# Fitting a two-helix minibinder to a PRD domain

How do you cover a greasy patch of protein when charged groups crowd its edges? That is the problem posed by this site on a PRD domain-containing protein from Bacillaceae. Aromatic and aliphatic side chains offer surface to bury, while nearby arginines and carboxylates are costly to separate from water.

Target sequence: MFFIPFQNTITKFINSTEHLSQVQMYLPFIISQTELQLHRIIHEADIVSLSYVSHVCRLIERICNNTMIQGKPWFQAAALEIDYNGYKEIATNIFKQFFPNITLSEAEISFLVLYFHRLQTTSEGIIINS

Starting binder, 68 residues: QLKARRRFMIMLELLKEVLERKKKKAEKEENPEEKEVILDEIEEVSFMISAFYKEEEKYEAAEEERLQ

All structures and binding effects here come from model predictions, and experiments might tell a different story.

The binder's first helix lies against target W74, L80 and L114, and its second runs from target I69 past F111 and Y115 to R118. Each round mutates the parent sequence, meaning the best design so far, and is judged against it. Mutations always refer to the binder.

## Round 1

R7→L + E44→V is computed to be strongly unfavorable. In the parent, R7 forms a salt bridge with target E81, while E44 pairs with target R58 and R62 and hydrogen-bonds to H55. Hydrocarbon side chains can make none of these bonds, a plausible cost, but the variant has no reliable pose to inspect.

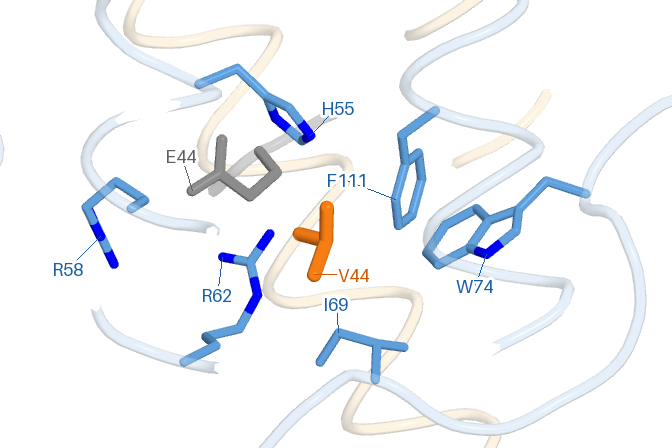
E44→V near target H55, R58 and R62, with the old side chain gray, the new one orange and target residues blue. Throughout, dashed lines are the polar contacts of just the one model drawn; a bond that most other predictions lack is treated as absent in the text.

## Round 2

With E41→G + Y59→I, the modelled interface improves greatly, and this becomes the parent sequence. Both second-helix positions lose contact. E41 rested against target I69 and W74, which glycine only grazes. Y59 hydrogen-bonded to the backbone of target S123, whereas isoleucine just brushes target R118.

Meanwhile, binder D40 gains contact with target I69, and binder E55 forms a salt bridge with target R118. Removing a carboxylate from a hydrophobic spot may let the helix settle better, though neither mutation can be credited alone.

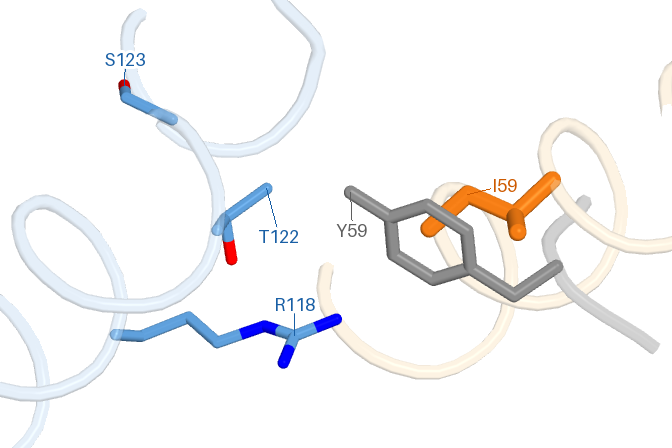
Y59→I near target R118, T122 and S123.

## Round 3

E44→K + E55→D is predicted to be highly deleterious, leaving no dependable binding pose. Lysine puts a positive charge where E44 paired with target R58 and R62, so repulsion is a likely contributor. Aspartate also shortens the side chain that reached target R118 and T122.

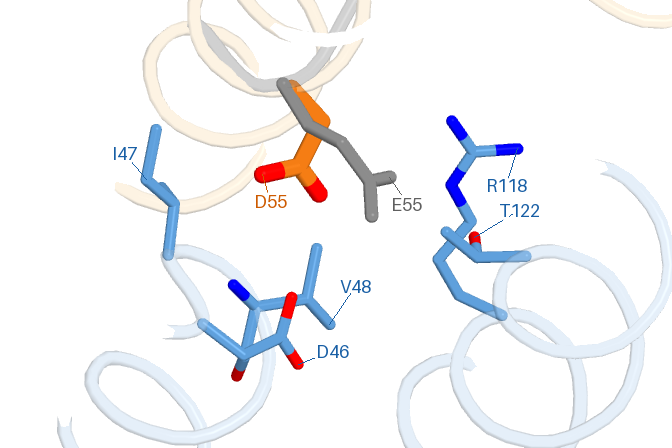
E55→D laid onto the parent's pose, near target D46, R118 and T122.

## Round 4

V37→L + M48→V + E55→D is computed to be unfavorable. Binder residue 37 moves from target I69 to T67, and binder D40 also loses I69. Where M48 spanned target F111, L114 and Y115, the shorter valine reaches only Y115, suggesting an underfilled patch. Binder D55 keeps both the salt bridge to target R118 and the like-charge approach to target D46.

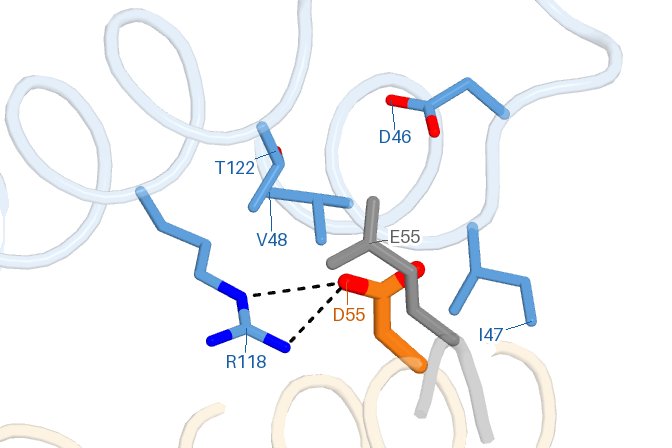
E55→D beside target D46, I47, V48 and R118.

## Round 5

Under K22→R + F47→A + E55→L, the modelled interface deteriorates sharply. Arginine preserves K22's contact with target W74, but alanine gives up F47's packing against target R58. Leucine still touches target R118 and T122, without E55's salt bridge and hydrogen bond. Either loss could matter.

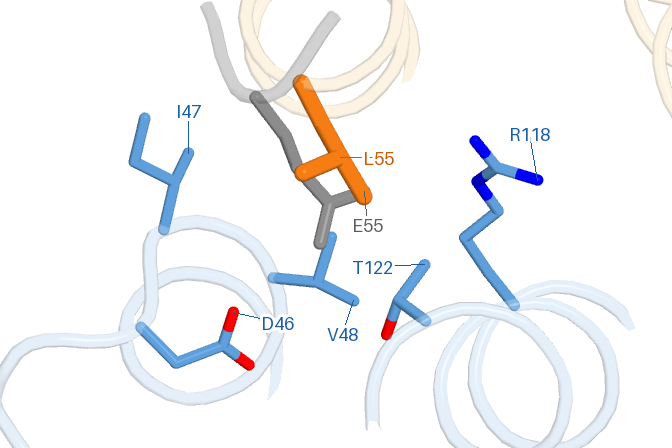
E55→L beside target V48, R118 and T122.

## Round 6

F47→G alone is predicted to be strongly deleterious, and the binder can no longer be placed with confidence. The ring lay against target R58, whose long chain and flat guanidinium suit an aromatic partner. Glycine removes that surface and may also loosen the second helix.

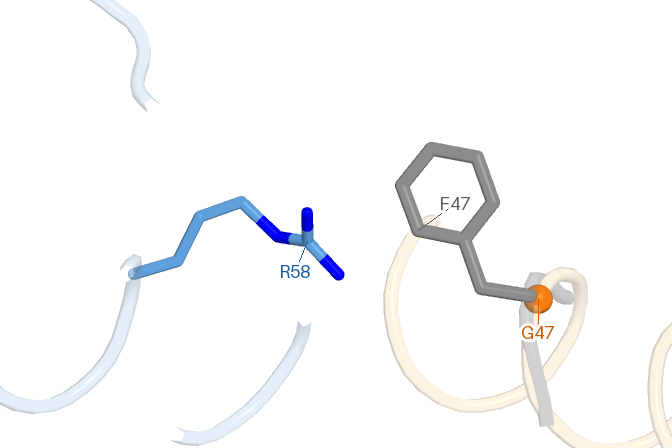
F47→G laid onto the parent's pose, with target R58.

## Round 7

F8→I, in the first helix, is computed to be very unfavorable. F8 leaned on target R118, and the variant yields no trustworthy pose. A β-branched side chain may fit poorly here, but the contacts do not establish why.

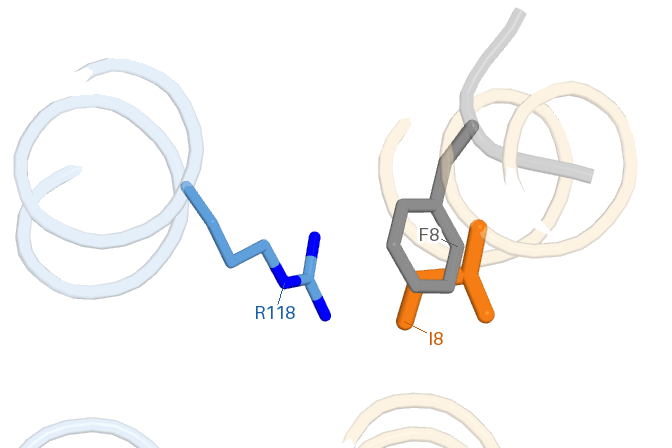
F8→I laid onto the parent's pose, with target R118.

## Round 8

With F8→I + I42→A + F47→W, the modelled interface deteriorates severely and the pose becomes uncertain. I42 only skimmed target W74, while F8 and F47 met target R118 and R58, respectively. Because F8→I is already damaging alone, this says little about the other mutations.

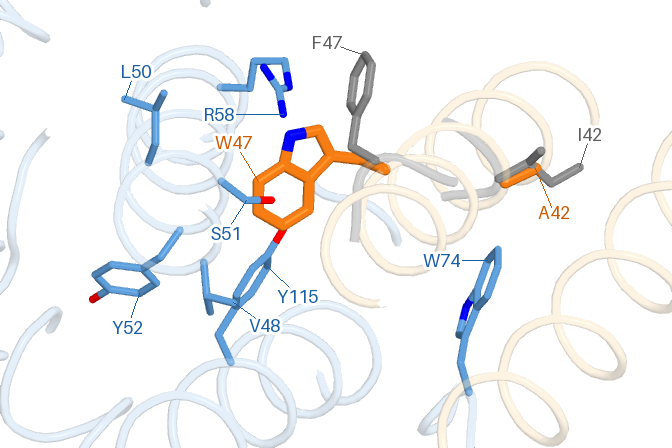
F47→W + I42→A laid onto the parent's pose, near target S51, R58 and W74.

## Round 9

A51→Q + F52→V + R66→P is predicted to be highly deleterious, with no convincing placement. Glutamine adds bulk close to target I47, V48 and S51. Valine replaces a ring nestled among target V48, L114, Y115 and R118. R66 has no consistent target contact, but proline could disrupt its helix. Any of these might contribute.

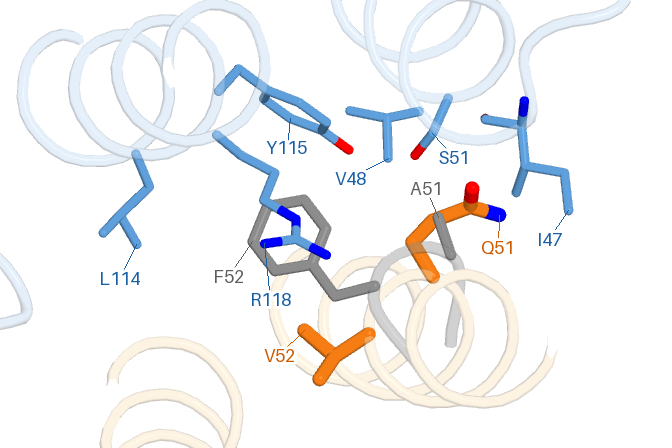
F52→V + A51→Q laid onto the parent's pose, near target V48, S51, Y115 and R118.

## Round 10

F52→W is computed to be unfavorable. Tryptophan keeps phenylalanine's neighbors, target V48, L114, Y115 and R118, but binder E55 loses its salt bridge to R118. The larger ring may disturb how that arginine sits.

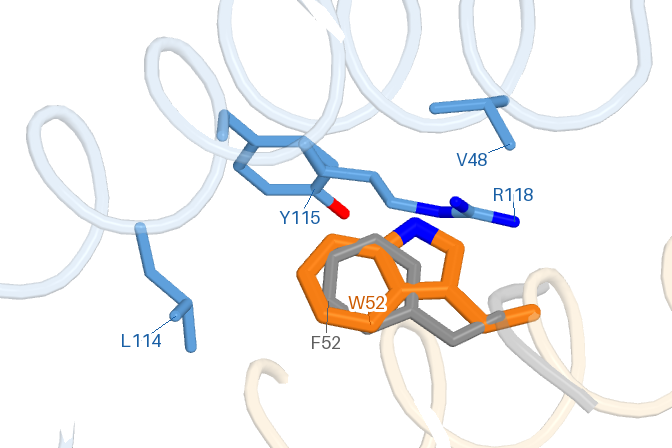
F52→W among target V48, L114, Y115 and R118.

## Round 11

R7→H + F47→A + A51→I is predicted to be strongly deleterious. Histidine is shorter than the arginine that reached target E81 and usually uncharged, alanine removes the ring against target R58, and isoleucine may crowd target I47, V48 and S51. Without a credible pose, the cause stays unresolved.

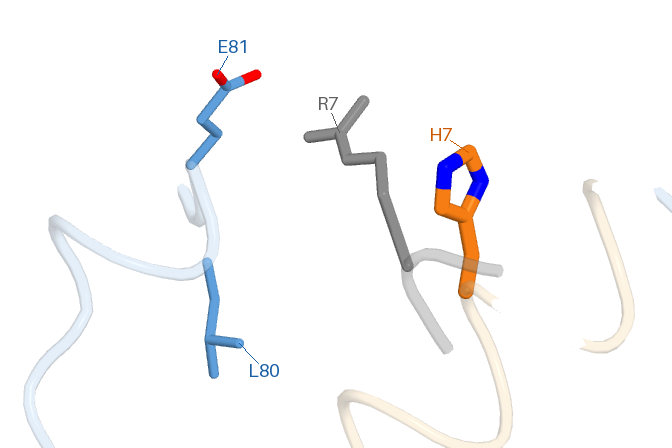
R7→H laid onto the parent's pose, near target L80 and E81.

## Round 12

After R7→L + E56→D, the modelled interface deteriorates greatly. Leucine trades the salt bridge with target E81 for packing against L80 and E81, and aspartate scarcely reaches target R118, E56's former partner.

The binder also shifts. Its K3 takes over the pairing with target E81, but K22 leaves target W74 and E44 loses its salt bridge to target R58. The new contacts apparently do not compensate.

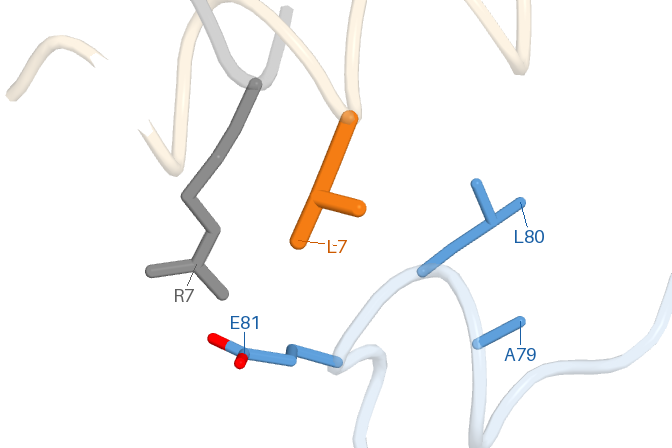
R7→L beside target A79, L80 and E81.

## Round 13

V37→S is predicted to be beneficial and joins the parent sequence. Valine, in the second helix, sat against target I69, whereas serine hydrogen-bonds to the backbone of target Q70. Loops often leave backbone groups available, and satisfying one with a small hydroxyl probably explains the gain.

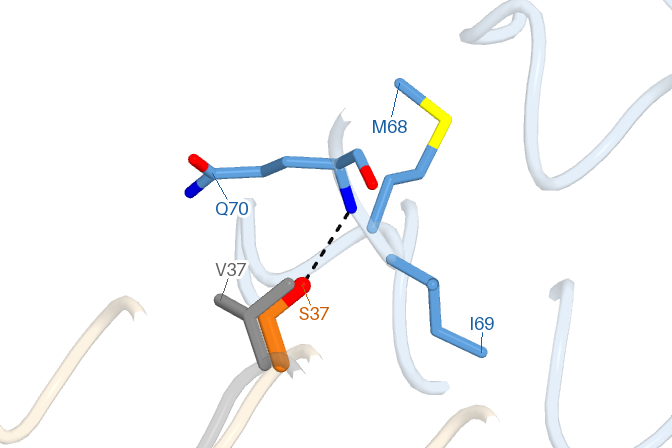
V37→S beside target M68, I69 and Q70.

## Round 14

Q1→M + F8→D + F52→L is predicted to be roughly neutral, so the parent stays. Binder residue 1 makes no lasting contact either way. Aspartate loses F8's contact with target R118, while leucine keeps R118 but drops F52's contacts with target V48 and Y115.

Binder M11 now reaches target R118 and binder L15 meets target F75, which may compensate. In this combination, at least, neither ring is indispensable.

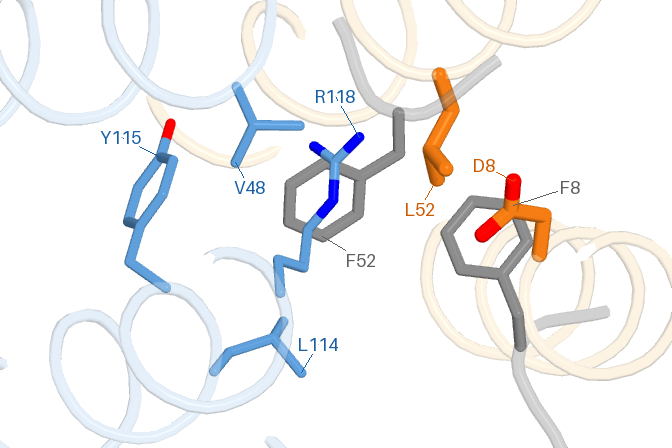
F52→L + F8→D near target V48, Y115 and R118.

## Round 15

With M48→I + E55→Q + E56→Q, the modelled interface improves, and all three enter the parent sequence. Isoleucine retains methionine's contacts with target F111, L114 and Y115. E55, no longer paired with target R118 in this parent, sat near the like charge of target D46. Glutamine there hydrogen-bonds to both, while Q56 holds R118 by a hydrogen bond in place of a salt bridge.

An amide can both donate and accept hydrogen bonds, which plausibly suits a spot between opposite charges, although no mutation is isolated here.

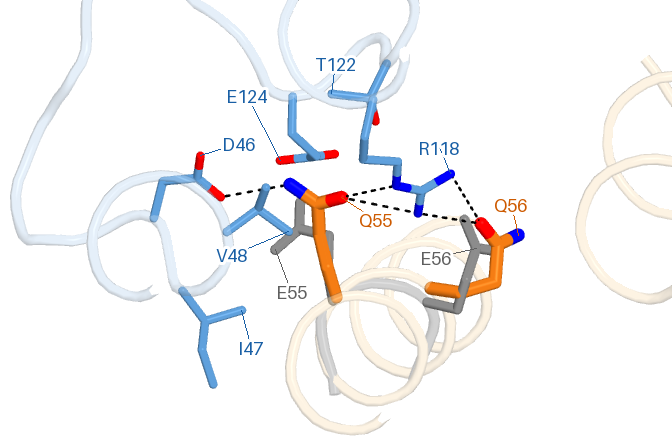
E55→Q + E56→Q near target D46, V48 and R118.

## Round 16

R7→A + F47→Y + K58→R is computed to be about neutral and is not kept. Tyrosine preserves the ring against target R58, and binder residue 58 remains at the fringe, near target A45. Alanine gives up the salt bridge to target E81, suggesting that this pairing is dispensable here.

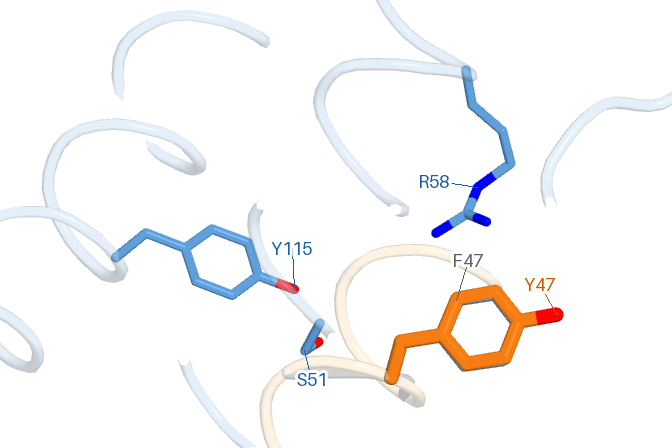
F47→Y near target S51, R58 and Y115.

## Round 17

D40→N leaves the modelled interface essentially unchanged, and the parent is retained. Both side chains rest against target I69, so shape seems to matter more than charge at this position.

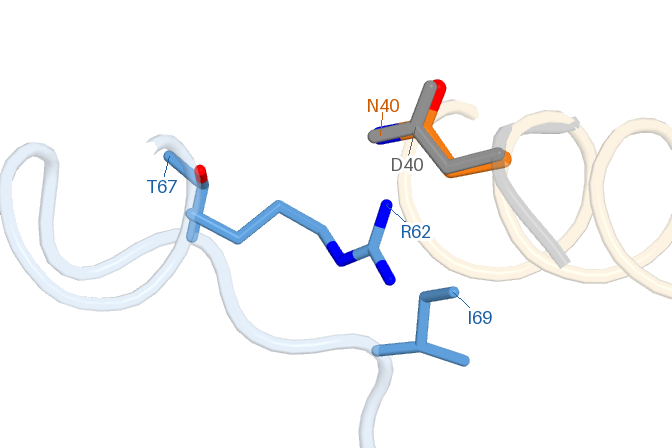
D40→N near target R62, T67 and I69.

## What this target wants

The best design comes from round 15 and carries V37→S + E41→G + M48→I + E55→Q + E56→Q + Y59→I. Its interface is confidently modelled and predicted to be far better than the starting one.

Final sequence: QLKARRRFMIMLELLKEVLERKKKKAEKEENPEEKESILDGIEEVSFIISAFYKQQEKIEAAEEERLQ

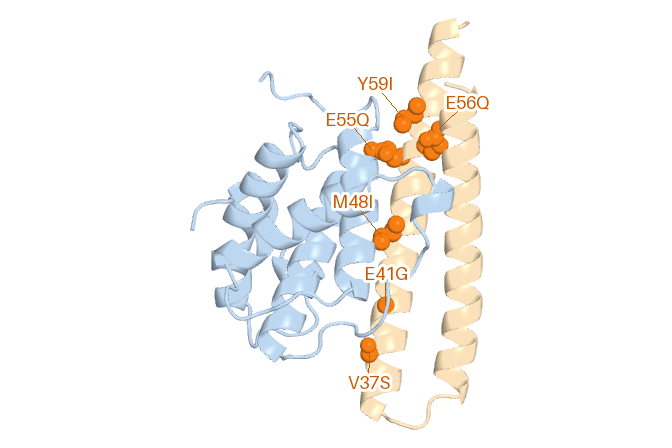
The final complex, with the target pale blue, the binder pale orange and side chains that differ from the start as orange spheres.

The predictions favor a hydrophobic center. Binder M11, L14, L15, V18 and V45, never varied here, cover target W74, L80, F111 and L114. Binder position 48 appears to need enough reach to span target F111, L114 and Y115, as isoleucine or methionine does. Position 47 suits phenylalanine or tyrosine against target R58. Phenylalanine also serves at binder 8 and 52, although one combination replaces both without net cost.

Around that center, the predictions favor matched polar groups on the binder: glutamate at 44 facing target H55, R58 and R62, serine at 37 for the target Q70 backbone, and glutamines at 55 and 56 near target D46 and R118. The glutamines are supported only together with I48, and G41 only together with I59.

The clearest binder substitutions to avoid are glycine at 47, isoleucine at 8 and tryptophan at 52, each computed to be unfavorable alone. Combined mutations also argue, less directly, against removing the acid at 44, using alanine at 47, or shortening 48, 55 or 56.